The starting design is a 94-residue helical minibinder, and the prediction cannot place it on its target with any confidence. That target is an Immunity protein 40 domain-containing protein from Cyanophyceae, of which the sequence here may be a single domain. All structures and effects on binding described below are computed by a structure prediction model, and none was measured in a laboratory.

Target sequence: MIAVLEQLIDKYHHLGIVKAGELLLRPADAISLADELEQMGMLILGVDLWYYIGQEIAEDPGSLDISQGTDVKNNAAIARDFIANKFPSRIAFVSLVWE

Starting binder sequence: MATFKEFVRRKLNNSKGGLKFIKKYIDLYRESPEKVTKEEMEVLKEVVEDILSKSDFYEARVSEKSPDYKEILEIKAEAKKLKKQIEEILKEMS

Each trial mutates the best design so far, called the incumbent, and is compared with it. Target residues are always labelled as such, and all others belong to the binder.

## Trial 1: K24H+I51N

K24 lies in helix 1 and I51 in helix 2, and neither has contacts that can be assigned. With both mutations, predicted affinity decreases. The variant's placement is also uncertain, so contacts cannot explain the loss. The starting design remains the incumbent.

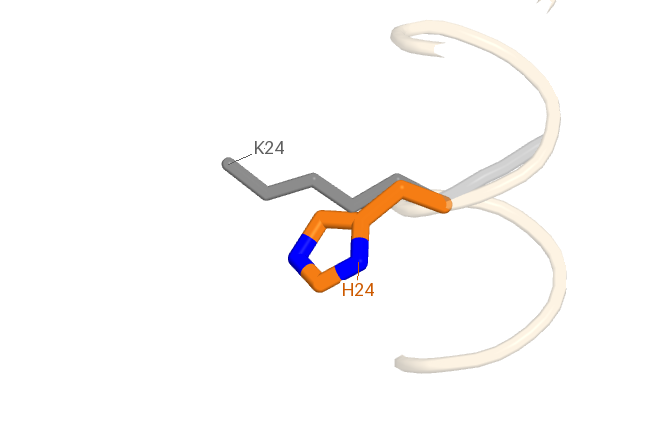
K24H, with the old binder laid onto the new pose, the old side chain gray and the new one orange; target residues, blue in close-ups, are too distant to be drawn here. Here and below, any dashes link polar atoms that lie close in one sampled model; a bond that most other predictions lack is treated as absent in the text.

## Trial 2: M1I

The N-terminal methionine, with no known partner, becomes a branched isoleucine. The variant comes out behind in the prediction and is dropped. It still has no reliable binding position, leaving the cause unclear.

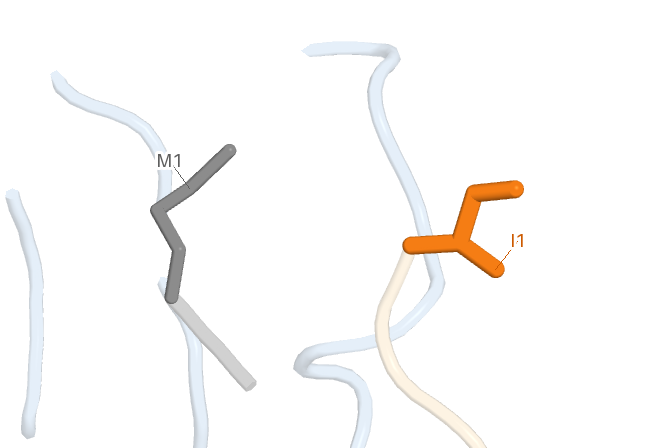
M1I, with the old binder laid onto the new pose and no target residue near enough to draw.

## Trial 3: F4N

A small polar asparagine replaces F4 in helix 1, whose contacts are likewise unknown. Predicted affinity rises, and this variant becomes the incumbent. The binder now takes a defined position, with N4 against target S67. An amide may suit this polar loop in the present sequence, but without a reliable earlier pose that explanation is tentative.

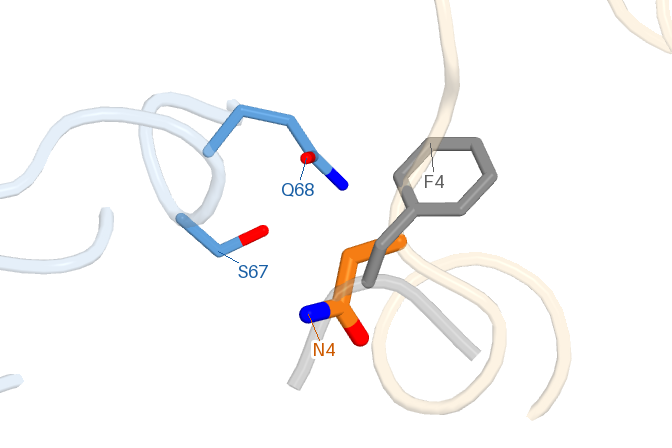
F4N beside target S67 and Q68, with the old binder laid onto the new pose.

## Trial 4: F7L+D50S

F7 in helix 1 rests against target D65. D50 in helix 2 touches target P61 and forms a salt bridge with target R90, although it also lies near the negative charge of target D60. The pair is expected to reduce affinity and is rejected. The binder can no longer be placed reliably. Losing the salt bridge is a plausible cause, but the two mutations cannot be separated.

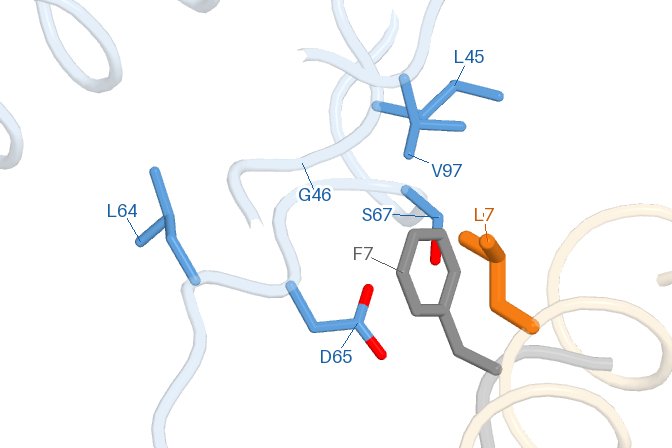
F7L among target residues including L64, D65 and S67.

## Trial 5: Y25N

Y25 in helix 1 lies against target I53 and hydrogen-bonds to target E56. With asparagine here, predicted affinity falls sharply, so tyrosine stays. The pose becomes uncertain again. Asparagine probably lacks both the broad surface to cover the isoleucine and the length to reach the glutamate.

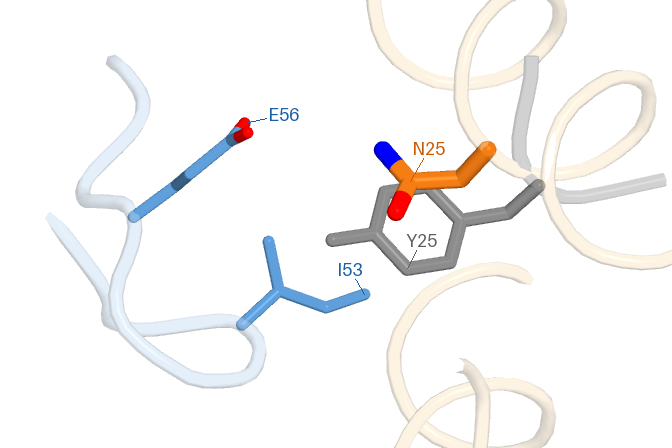
Y25N with target I53 and E56.

## Trial 6: S15Y

S15 in helix 1, which has no consistent contact with the target, becomes tyrosine. The variant is predicted to bind much more tightly and takes over as the incumbent. Y15 packs against target P61. Aromatic rings pair well with proline rings, and the larger side chain likely fills a gap that serine could not span.

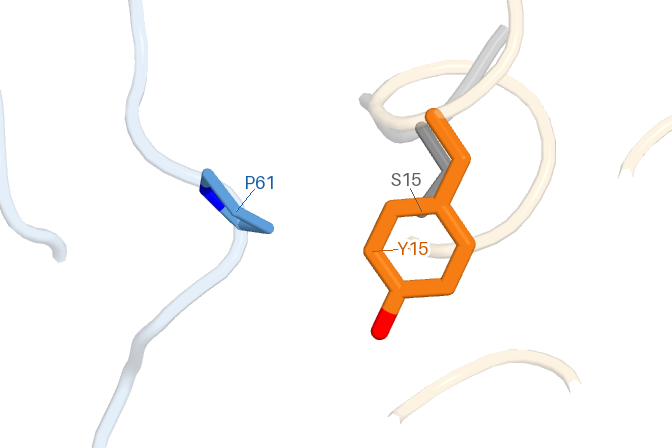
S15Y with target P61.

## Trial 7: N14R+K54L

N14 in helix 1 touches target E59 and hydrogen-bonds to the backbone of target D60. K54 in helix 2 only grazes target P61 and G62. Predicted affinity increases, and both mutations are carried forward.

R14 forms salt bridges with target D48 and E59 and hydrogen-bonds to the backbone of target L49 and D60. L54 settles against target P61, while F21 loses contact with target E56. Charge pairing, nonpolar packing or both could account for the gain.

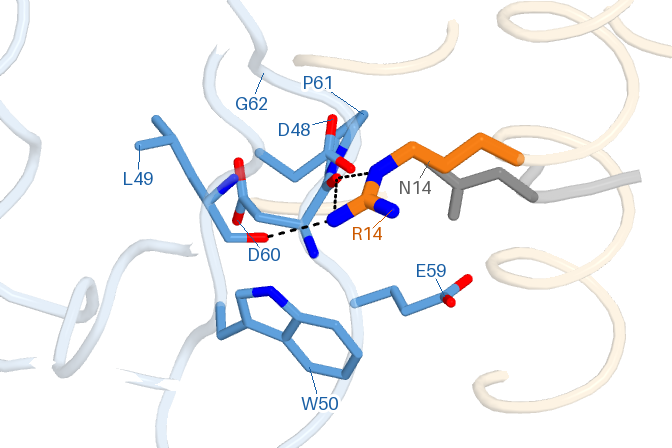
N14R among target residues including D48, L49, E59 and D60.

## Trial 8: R14N+I51G

R14, paired with target D48 and E59, returns to asparagine, and I51, which rests on target P61, becomes glycine. This variant is predicted to bind more weakly and is discarded.

N14 hydrogen-bonds to target E59, but the salt bridges are gone. G51 hardly reaches target P61, and Y15 loses its contact there too. Poorer packing around the proline is a plausible cause, and glycine also tends to destabilize helices, though neither mutation is tested alone.

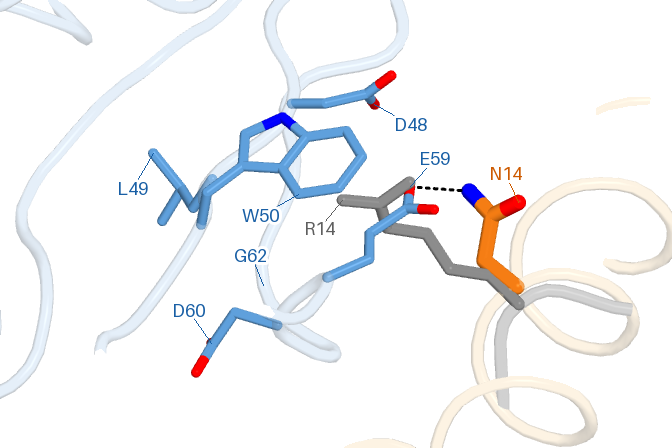
R14N with nearby target residues including D48, E59 and D60.

## Trial 9: R14K

Lysine keeps the positive charge of R14 but lacks the guanidinium group, which is well suited to its hydrogen bonds with the backbone of target L49 and D60. Predicted affinity is about the same, and the incumbent stays. K14 retains the salt bridges to target D48 and E59 and touches target P61. The backbone bonds disappear, suggesting that they are dispensable or readily offset.

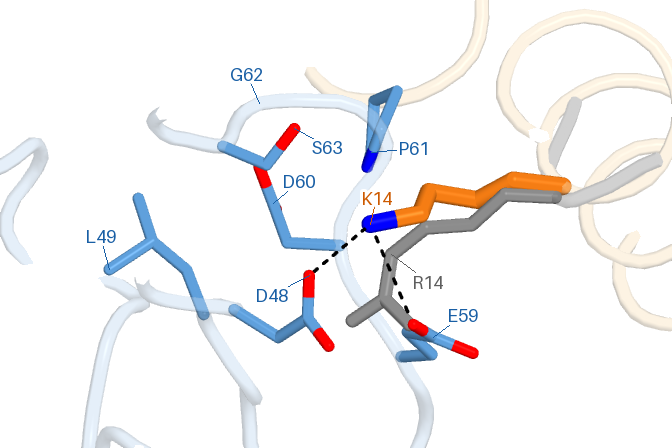
R14K near target D48, E59, P61 and their neighbours.

## Trial 10: E39R

This mutation reverses the charge of E39, a helix 2 residue with no lasting target contact. The prediction is essentially level, so it is not adopted. R39 finds no steady partner either, which probably explains the result. Elsewhere, F21 regains target E56 and Y25 hydrogen-bonds to the backbone of target I53, without evident benefit.

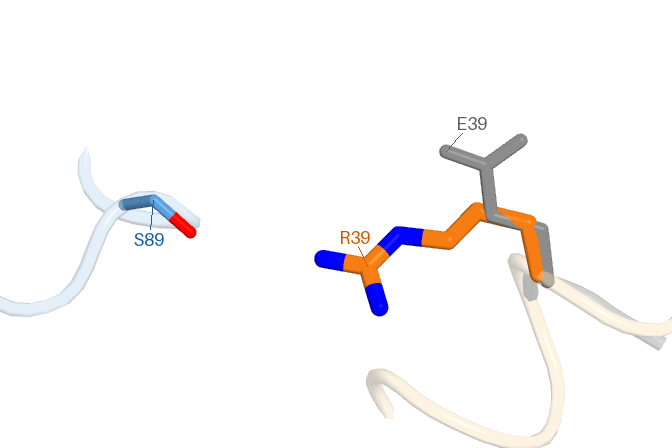
E39R with target S89.

## Trial 11: L44M

L44 in helix 2 sits against target I53. Replacing it with methionine is expected to reduce affinity, and leucine is retained. M44 touches the same residue, so the contacts alone do not explain the loss. Branched leucine may simply fit better than a more flexible chain of similar size.

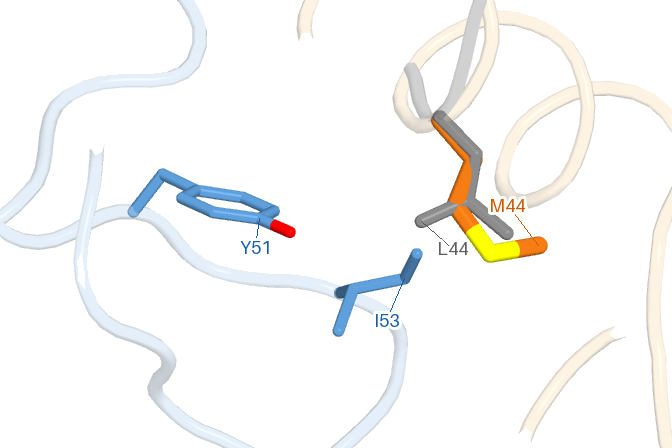
L44M with target Y51 and I53.

## Trial 12: N4F+F7V

N4, by now only brushing target Q68, reverts to phenylalanine, while F7, against target D65, shrinks to valine. The pair comes out ahead in the prediction and becomes the incumbent.

F4 remains marginal to the interface, but V7 touches both target D65 and Q68. The N-terminus also engages: M1 meets target Q68, and A2 lies against target S67, forming a hydrogen bond between the two backbones. The smaller residue at position 7 may let this end approach more closely, although its effect is not isolated. The earlier benefit of N4 may have depended on its surroundings.

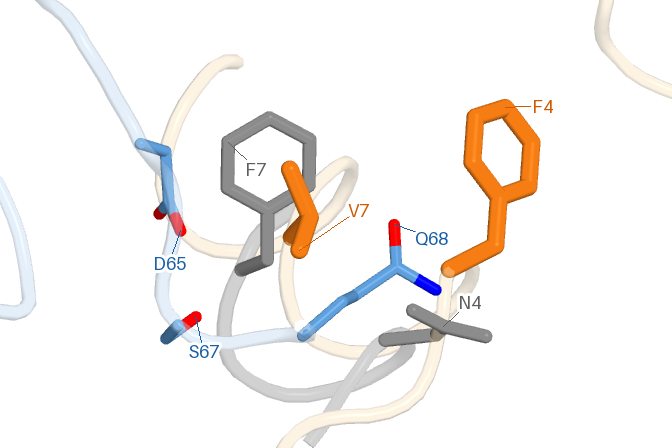
N4F+F7V with target D65, S67 and Q68.

## Trial 13: R14M

In the current incumbent, R14 forms a salt bridge with target D48, touches target S63 and bonds to the backbone of target L49 and D60. Uncharged methionine leaves predicted affinity roughly unchanged, and arginine stays. M14 gives up the polar interactions and rests on target P61 and S63. Either this packing compensates, or the salt bridge contributes less than its appearance suggests.

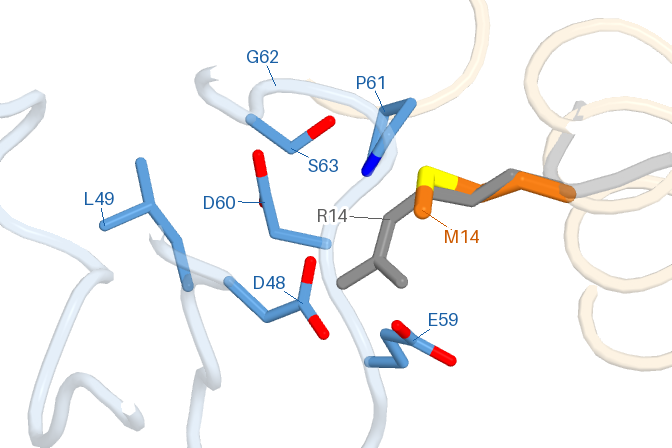
R14M among target residues including D48, P61 and S63.

## Trial 14: K11Q

K11 in helix 1 hydrogen-bonds to both the side chain and the backbone of target S63. With glutamine, predicted affinity holds steady, and the incumbent is kept. Q11 preserves the side-chain bond, so a neutral polar group seems sufficient. R14 also shifts, gaining contact with target P61 while losing its packing against target D48 and its bond to target L49.

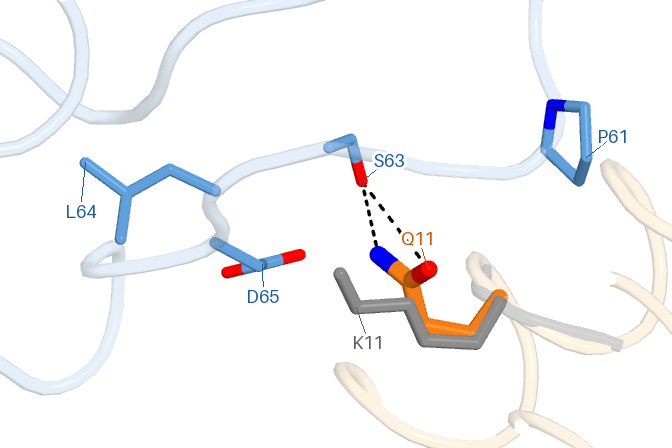
K11Q with target P61, S63, L64 and D65.

## Trial 15: A2N+V7N

A2 in the N-terminal loop pairs its backbone with that of target S67, and V7 touches target D65 and Q68. When both become asparagine, predicted affinity falls, so neither is kept.

N7 hydrogen-bonds to target D65 and S67. However, N2 loses the backbone pairing, and R10 loses its own bond to target S67. The new hydrogen bonds apparently fail to repay the disturbed ones, though either mutation could be responsible.

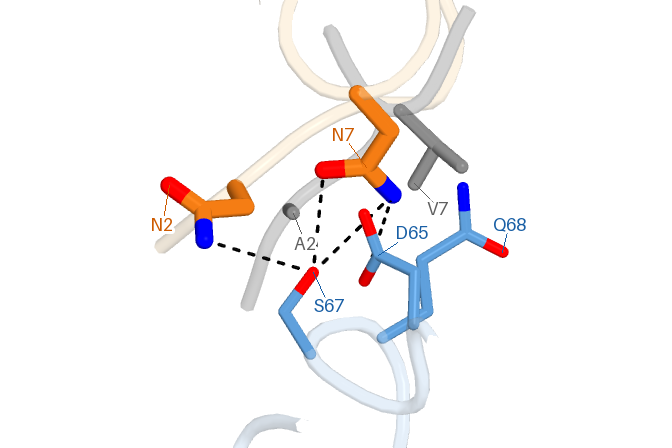
A2N+V7N with target D65, S67 and Q68.

## Trial 16: E40Q

E40 in helix 2 lies against target I53 and G54 and hydrogen-bonds to the latter's backbone. Its neutral counterpart, glutamine, is predicted to bind about equally well and is not carried forward. Q40 keeps the packing but loses the hydrogen bond, suggesting that shape matters more here than charge.

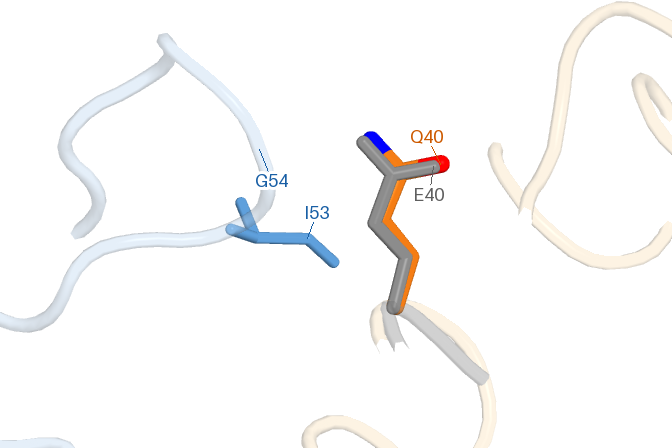
E40Q with target I53 and G54.

## Trial 17: A2S+R14N

A2, paired with target S67, gains a hydroxyl group, while R14, bridged to target D48, shortens to asparagine. Predicted affinity shows little change, and the incumbent stands.

S2 preserves the backbone pairing and adds a hydrogen bond to target S67. N14 keeps only the bond to the backbone of target D60. Elsewhere, Y25 gains packing against target E56, and V43 against target I53. Gains may balance losses, but the result also fits the tolerance that position 14 shows for lysine and methionine.

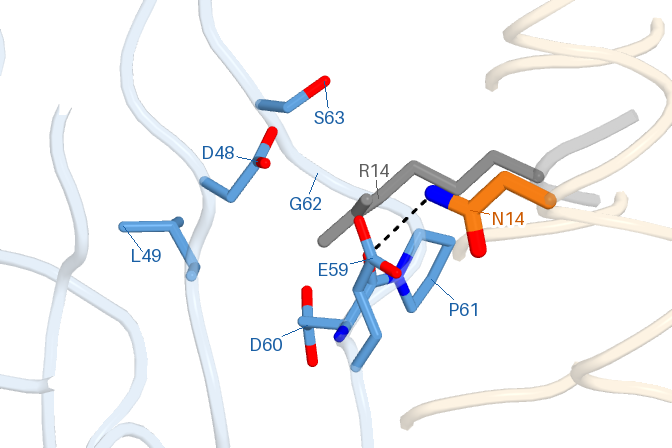
R14N near target residues including D48, D60 and S63.

## The resulting design and what the target favors

The best design overall comes from trial 12. It differs from the start by F7V+N14R+S15Y+K54L, with position 4 back at its original phenylalanine. It is predicted to bind far more tightly than the start, through a confidently modelled interface.

Final binder sequence: MATFKEVVRRKLNRYKGGLKFIKKYIDLYRESPEKVTKEEMEVLKEVVEDILSLSDFYEARVSEKSPDYKEILEIKAEAKKLKKQIEEILKEMS

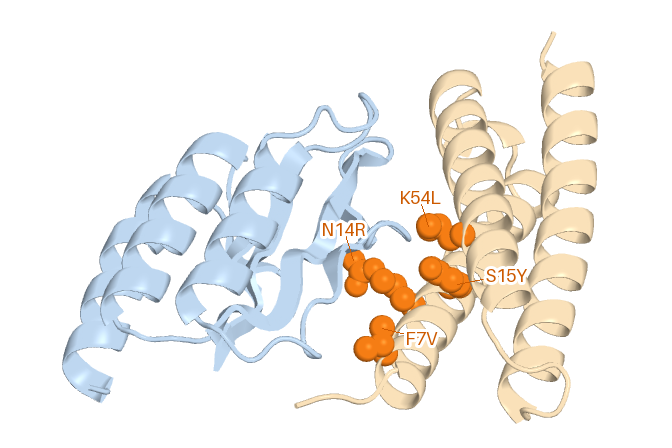
The final complex, with the target pale blue, the binder pale orange and the side chains that differ from the start as orange spheres.

The predictions favor aromatic and nonpolar side chains around target P61 and I53. Y15, V47, I51 and L54 gather at the proline, while F21, Y25 and L44 cover the isoleucine. The clearest single-mutation evidence supports tyrosine at positions 15 and 25, followed by leucine over methionine at 44.

Along the target stretch from D65 to Q68, the favored arrangement has a compact valine at position 7 and a small residue at 2 that preserves backbone pairing, though both preferences rest on paired mutations. Salt bridges link R10 to target D65, and E46 and D50 to target R90, but their individual worth is untested. Charge appears optional at positions 11, 14 and 40, and position 39 tolerates a reversal.

The predictions argue most strongly against small polar residues in place of the tyrosines at 15 and 25. With less certainty, they also discourage removing the side chain at 51, giving up the D50 salt bridge, or placing asparagine at both 2 and 7.